Our target is an anti-sigma factor antagonist from Clostridiaceae, or possibly one domain of that protein. The site is a mostly helical surface, where nonpolar side chains lie among serines, a threonine and several lysines.

The target sequence: MIIETYIQEHIKIVKISGEVNFENYREFGEGLMRSIKGSHNILLDLEGLTYLNSMGLSCIVKAYAFVKKDKRDFKLCALKEPIKKLFTITKLDKMIALYETLEDARSAYKK

The starting binder, a nanobody: QVQLQESGGGLVQAGGSLRLSCAASGSFSSFFAIGWYRQAPGKEREQVAGIYAEVLIAYADSVKGRFTISRDNDTVYLQMNSLKPEDTAVYYCAAIPDRFTAGDLGLVYWGQGTQVTVSS

Predicted starting complex, target first:
Amino acid sequence: MIIETYIQEHIKIVKISGEVNFENYREFGEGLMRSIKGSHNILLDLEGLTYLNSMGLSCIVKAYAFVKKDKRDFKLCALKEPIKKLFTITKLDKMIALYETLEDARSAYKK
Amino acid sequence: QVQLQESGGGLVQAGGSLRLSCAASGSFSSFFAIGWYRQAPGKEREQVAGIYAEVLIAYADSVKGRFTISRDNDTVYLQMNSLKPEDTAVYYCAAIPDRFTAGDLGLVYWGQGTQVTVSS
């Protein structure tokens, strides 16, 4: 799995590609926590994420909790259907903002 | 397998308090999510409170400020204060163990429920 970051219009976009599985979820969690450091609002772009299990989902929830405790916004976009199901069945979609596309999520950040 | 057993329900007057407990047992090491649901007669089951990934706590809007979820080892508690007649329901403990995939989305474990009745 690969984590890439860039800043656009005052938002830090964290792009995740590949699979998060039992073998690499610790590396994913550490990389994600490093990526969300700083003062920017966070947008996770999950278009490239093809597989996620409960260990990977826990990493995302921990990152969300950290960013929210730091009084910053944290949004997700472009989830594939199996991955979106993890959020809907756990009701995390009621707490964490999910968007269909990167552009929808960026529009939601506009003030 | 996971077994969940609720306790602490009963009859209480409006304005009173109750503390529900849920003991979890079975062959598992941790939970992705654990929490409380309730179902009043003629209504759908709804989430009351939950703990996710050990760090994220959620409450239904109708109970915020009155109910508190907490966890001590394998026991999850729901402290219910300032109870109202509309809080009358069967309260269920529910859990999602760690180590599931999208294909395992039917793996919510439920307790048998405990009745809470709030009289006016």

Residues are numbered sequentially along each chain, with no antibody numbering scheme. Every structure and every change in binding here is computed, and none has been checked by measurement.

At the start, the nanobody's CDR1 sets F32 against target L57, S58, V61, T90 and L92. CDR2 covers the target from V61 to Y64 and around M95, while CDR3 reaches target F22, S54 and the helix carrying L86. Each trial makes one or more swaps in the best binder so far, which we call the template.

We begin with Y52P. Binder Y52 hydrogen-bonds to the backbone of target T90 and leans on L92. The predicted call: much worse. The model finds no dependable placement for this variant. Proline has neither the reach nor the hydrogen-bond donor of tyrosine, and it may also distort CDR2.

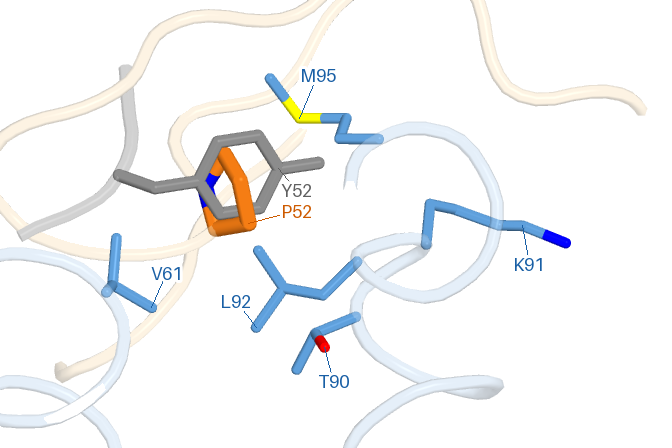
Y52P near target T90, L92 and M95, with the old side chain in gray, the new one in orange and target residues in blue. Here and below, any dashes link polar atoms that lie close in one sampled model; the text counts only contacts that most of the models share.

Next is Y52N/F100I, which changes the same tyrosine along with binder F100, a residue that lies on target S54 and L86 and hydrogen-bonds to S54 through its backbone. According to the structural model, the pair sharply decreases binding. No reliable pose emerges. Two aromatic rings go at once, and either loss could be responsible.

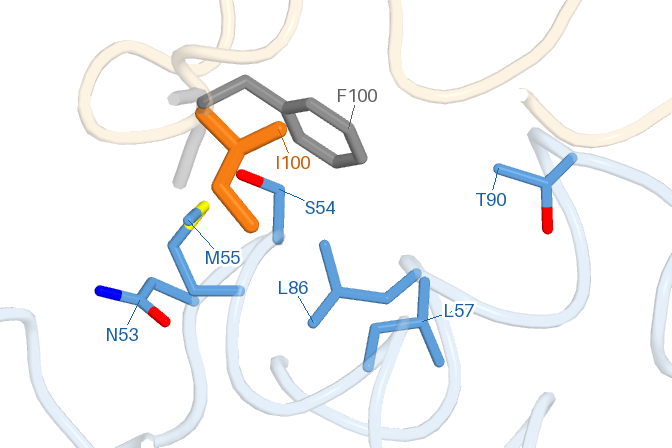
F100I near target S54, L57, L86 and T90, with the variant laid onto the template's pose.

Y52W/L56F/I57V/F100W revisits both rings. It also changes binder L56, which touches target V61, Y64 and M95, and binder I57, which has no steady contact. Relative to the template, the set is likely neutral for binding. W52 keeps the bond to T90 and adds M95, F56 spreads onto target A65, L92 and I96, and W100 adds L57 and T90, while binder F32 loses V61. Larger aromatics seem to fit here, without net benefit, and we keep the template.

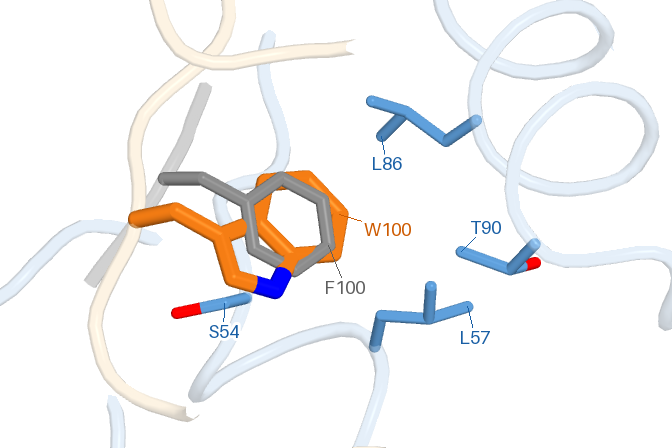
F100W beside target S54, L57, L86 and T90.

Now L105V, at a CDR3 leucine resting on target K85, L86 and I89. When it is applied, the predicted association with the target should strengthen. The valine itself makes no steady contact, but binder A102 now meets L86. Perhaps the shorter side chain lets the loop settle differently, though the contacts alone do not explain the gain. L105V enters the template.

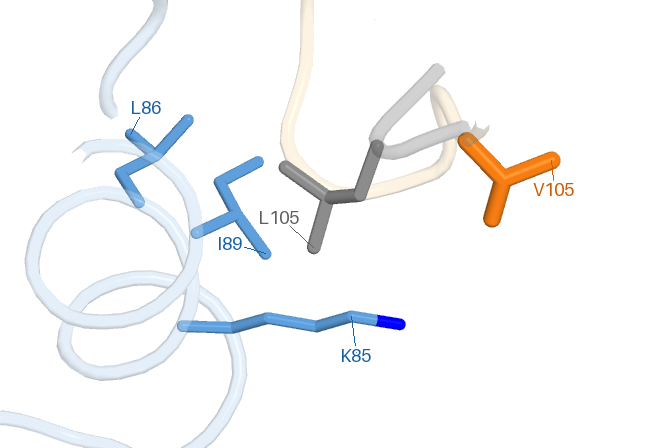
L105V beside target K85, L86 and I89.

Then comes F32N/F100Y/A102E/L107W. In this template, binder F32 covers target L57, S58, T90 and L92, and F100 spans S54, L57, L86, I89 and T90. Binder A102 touches target P82 and L86, and L107 touches I89. The computed call: much worse. The complex cannot be placed with confidence. Bringing polar groups onto largely nonpolar surface is a plausible cost, but we cannot single out one swap.

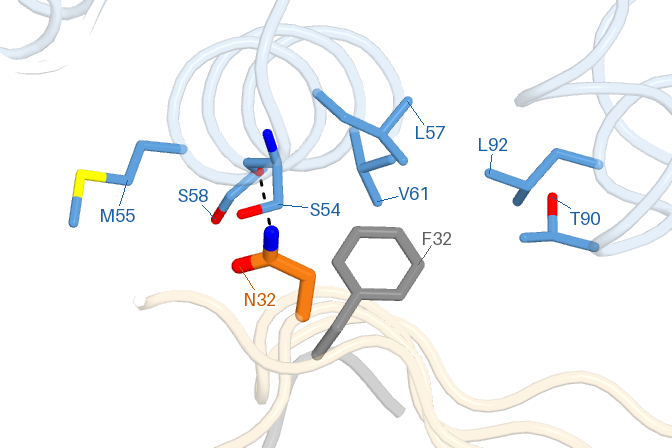
F32N among target L57, S58, V61, T90 and L92.

L56H/A58V takes us to CDR2, where binder L56 lies across target V61, Y64, A65 and M95, and binder A58 touches M95. According to the structural model, binding drops steeply. H56 retains only Y64 and A65, while V58 still meets M95. Binder R99 also loses a backbone bond to target S54, as D98 gains one. The more polar histidine may cover V61 and M95 poorly, although the valine could contribute too.

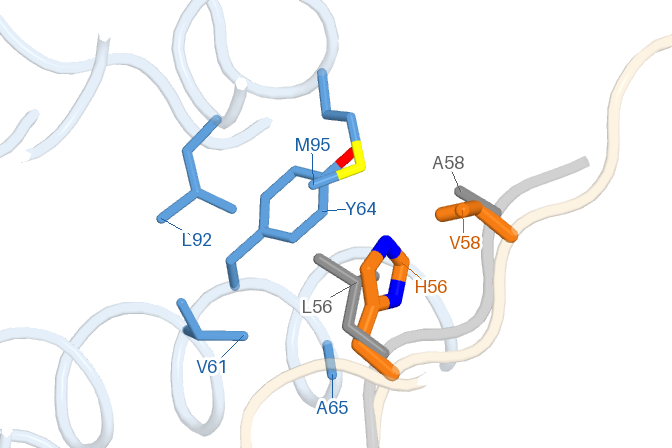
L56H/A58V near target V61, Y64, A65 and M95.

With F32M/V55E we change the CDR1 phenylalanine on target L57 and L92, and a binder valine that touches target K62 and A65. The pair is likely very detrimental to binding, compared with the template. No trustworthy pose is found. A glutamate near a lysine might look attractive, but any such benefit appears outweighed, whether by losing the flat ring or the valine's packing.

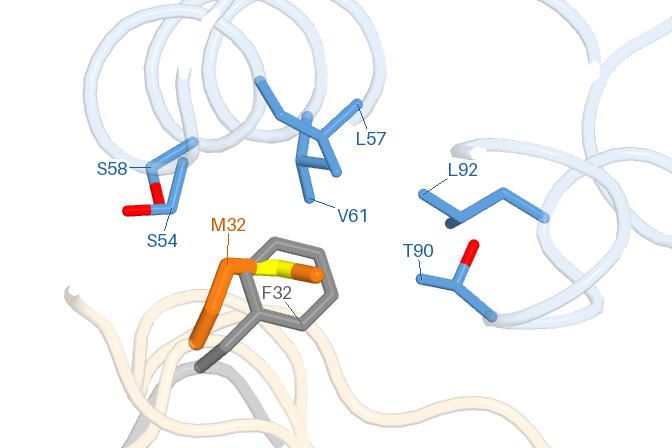
F32M among target L57, S58, V61, T90 and L92.

Consider A53Q/R99Y/F100L. Binder A53 sits against target S58, V61 and K62, R99 lies on target F22 with a backbone bond to S54, and F100 reaches from S54 to T90. With these swaps, the modelled interaction should weaken greatly. The model cannot settle on a placement. Glutamine may crowd the alanine's space, and leucine may not substitute for the ring, but the effects are not separable.

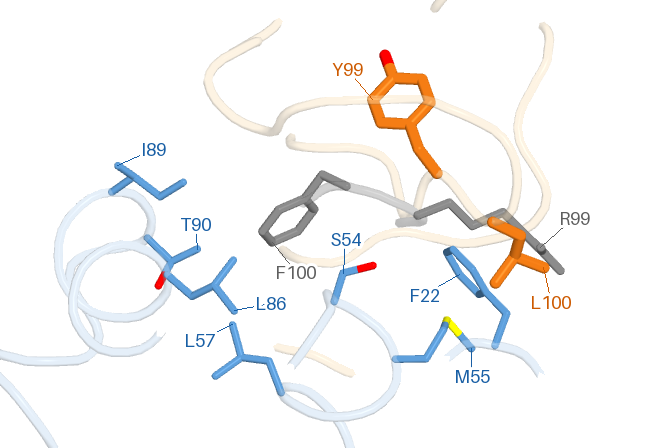
F100L and R99Y near target F22, S54 and L86, with the variant laid onto the template's pose.

I57T changes a binder isoleucine that has no steady contact with the target. The predicted call: essentially no difference. The threonine just brushes target M95, and binder V55 loses A65. This position probably contributes little to the interface, and the template stays.

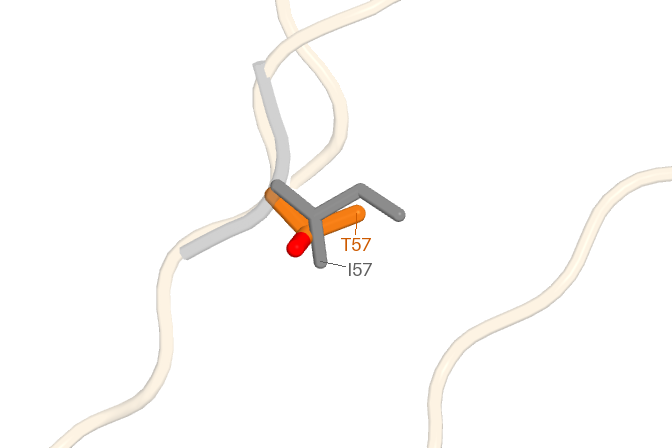
I57T, with no target residue close enough to be drawn.

Next, L56K/T101A/D104F. Binder L56 covers the patch around target V61 and M95, whereas T101 only grazes target Y51, L86 and I89, and D104 grazes I89. According to the structural model, the combination greatly decreases binding. It yields no convincing pose. The lysine is a natural suspect, since it puts a charge on a nonpolar patch, but it is not tested alone.

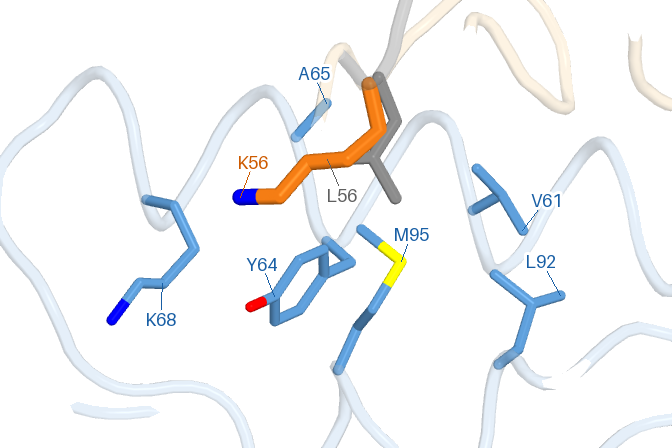
L56K near target V61, Y64, K68 and M95, with the variant laid onto the template's pose.

L56F/R99P changes that leucine again, together with the binder arginine lying on target F22. Against the template, this is likely to be strongly detrimental to binding. The placement becomes uncertain. Because F56 was accommodated earlier, in different company, suspicion leans toward proline, which constrains the backbone just where CDR3 hydrogen-bonds to target S54.

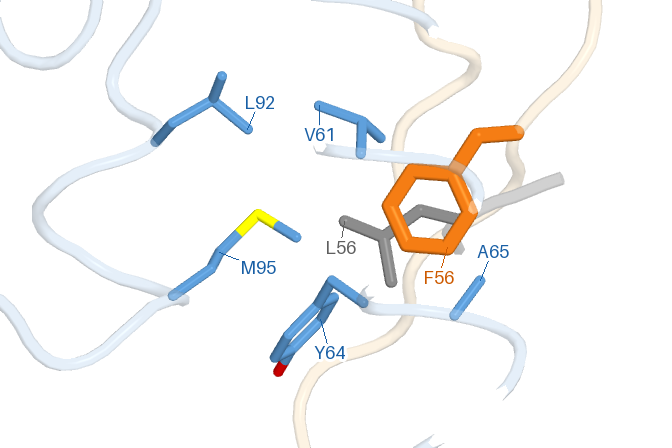
L56F beside target V61, Y64, A65, L92 and M95.

We turn to A53V/I96L/D98L. Binder A53 meets target S58, V61 and K62, binder I96 has no steady contact, and D98 only skims target S54 and M55. When these are applied, the computed interaction should strengthen. V53 keeps the alanine's partners, and L96 grazes T90. L98 rests on target M55 and makes a backbone bond to S54, although binder R99 and F100 each give up a bond to that serine. Replacing a charge with leucine beside a methionine makes chemical sense, as does filling more space at V61, but the credit belongs to the set. All three swaps join the template.

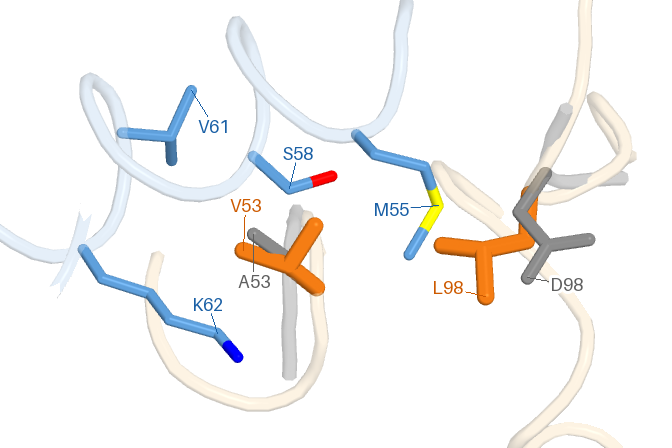
A53V and D98L beside target M55, S58, V61 and K62.

V55Q/V105I alters two binder valines, V55 on target K62 and V105, which now touches target I89. The computed call: about the same. Q55 has no steady contact, while I105 reaches K85 as well as I89. Nearby, binder E54 picks up target K62 as V53 lets it go. Small gains and losses may cancel, and neither swap is kept.

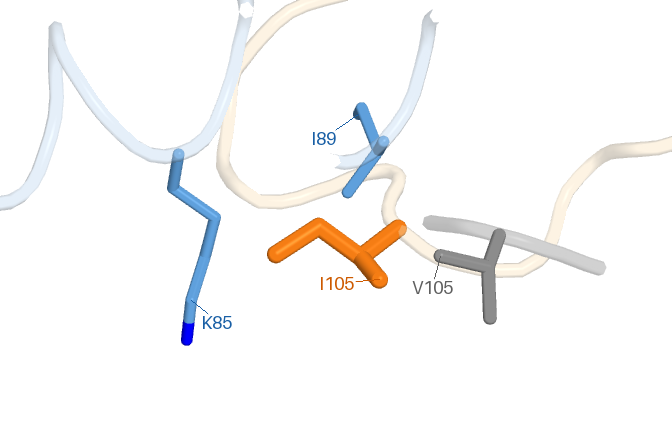
V105I beside target K85 and I89.

Now F32L/A58F/R99S/A102E. Binder F32 bridges target L57, S58, T90 and L92, while binder A58, R99 and A102 touch target M95, F22 and K85, respectively. According to the structural model, binding falls by a wide margin. L32 holds only target S58, and F58 stays on M95. S99 bonds to S54 through its backbone but leaves F22, and E102 lies against target Y51 instead of K85. Binder F100 also loses I89 and T90. The likely problem is thinner packing across the middle of the site.

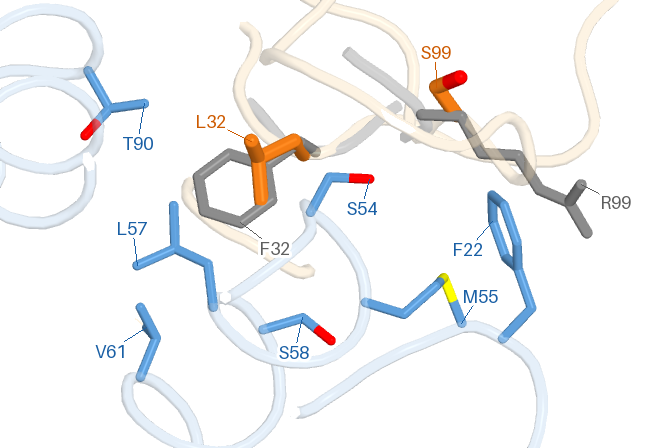
F32L and R99S near target F22, S54, L57, S58 and T90.

In F28L/I57T/A58S/A102L, binder F28 starts with no steady contact, I57 grazes target M95, A58 rests on M95, and A102 touches target K85. The set is likely beneficial for binding, relative to the template. The first three positions keep much the same contacts, while L102 lies on both K85 and L86. Leucine suits the neighboring leucine and the lysine's hydrocarbon stem, so it is a plausible contributor, though not an isolated one. All four swaps are carried forward.

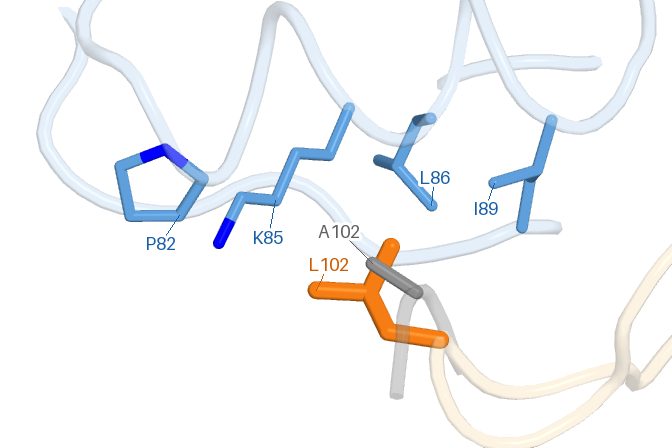
A102L beside target P82, K85, L86 and I89.

F32L/Y52R/V53Y/T57V returns to the binder's F32, and to Y52, which bonds to target T90 and lies on L92 and M95. Binder V53 sits against target S58, V61 and K62, and T57 brushes M95. With these swaps, the predicted hold on the target should weaken drastically. No credible pose remains. Two central rings are removed while a bulky one enters a small residue's place, and any of these could disrupt the fit.

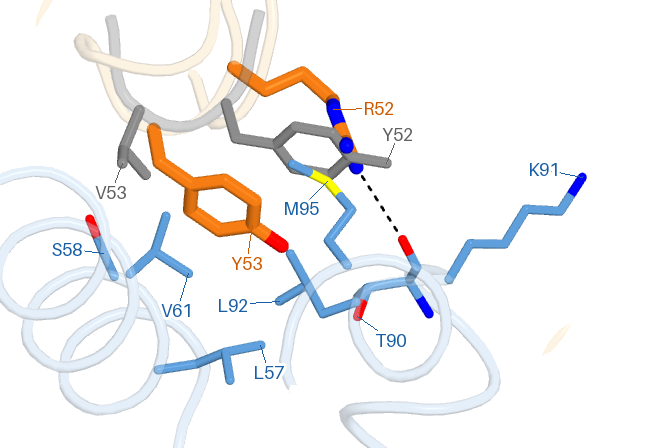
V53Y and Y52R near target S58, V61, T90, L92 and M95.

E54G/D104T replaces two acidic binder residues, neither in steady contact with the target. The predicted call: better. The new residues make no steady contact either, but binder Y52 now packs against target T90 as well as bonding to it. Altered loop shape or charge might matter, but the contacts offer little explanation. Both swaps enter the template.

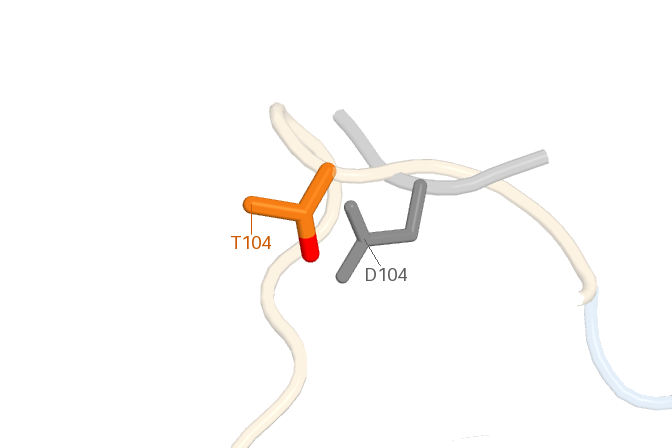
D104T, with no target residue close enough to be drawn.

F100V changes only the binder phenylalanine, which lies on target S54, L86 and T90 and makes a backbone bond to S54. According to the structural model, it markedly decreases binding. Valine scarcely reaches those residues. Binder L98 loses target M55, and V55 loses K62 and A65, although F32 gains V61. Here the swap stands alone, and the ring appears both to fill this space and to steady its neighbors.

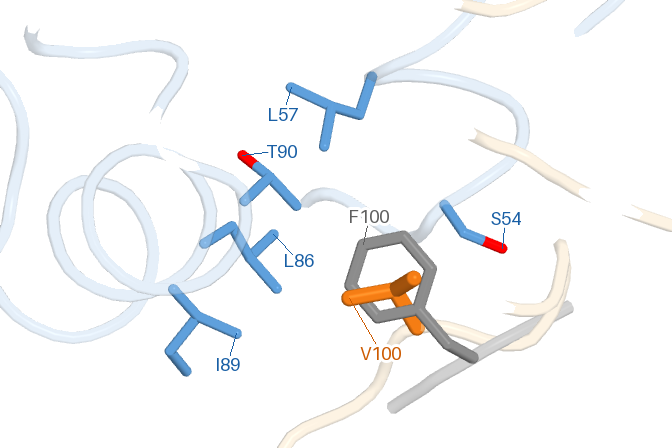
F100V beside target S54, L57, L86, I89 and T90.

The best design overall therefore carries F28L/A53V/E54G/I57T/A58S/I96L/D98L/A102L/D104T/L105V. It is predicted to bind far better than the starting nanobody, and its modelled interface is a confident one.

The final sequence: QVQLQESGGGLVQAGGSLRLSCAASGSLSSFFAIGWYRQAPGKEREQVAGIYVGVLTSYADSVKGRFTISRDNDTVYLQMNSLKPEDTAVYYCAALPLRFTLGTVGLVYWGQGTQVTVSS

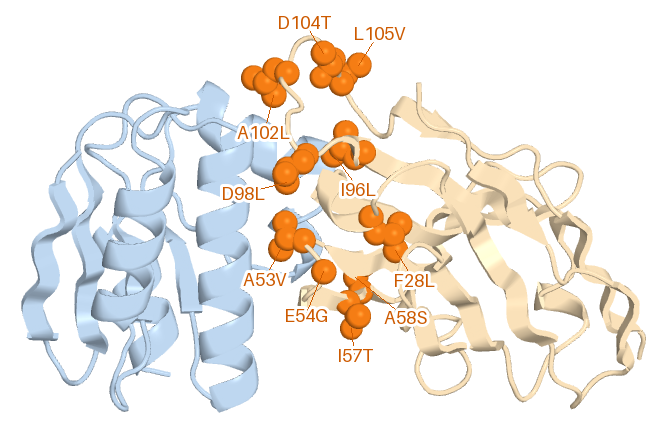
The whole final complex, with the target pale blue, the binder pale orange and the side chains that differ from the start shown as orange spheres.

So what does this target want? The predictions favor an aromatic core on the binder: F32 over target L57 and L92, Y52 bonding to the backbone of target T90, and F100 between target S54, L86 and T90. Tryptophan appears tolerated at 52 and 100. The evidence is most direct for those two positions, since F32 was only ever changed alongside others.

Around that core, the predictions favor moderate nonpolar side chains on the binder: V53 and L56 around target V61, L98 on M55, L102 on K85 and L86, and valine over leucine at 105. The best design also keeps a small residue at binder position 58 against target M95, R99 on target F22, and CDR3 backbone bonds to target S54, and it sheds acidic side chains at binder positions 54, 98 and 104.

They disfavor shrinking the core rings and placing proline at binder position 52. More tentatively, because these swaps came in groups, they disfavor proline at 99, polar or charged side chains at 56, and bulky ones at 53.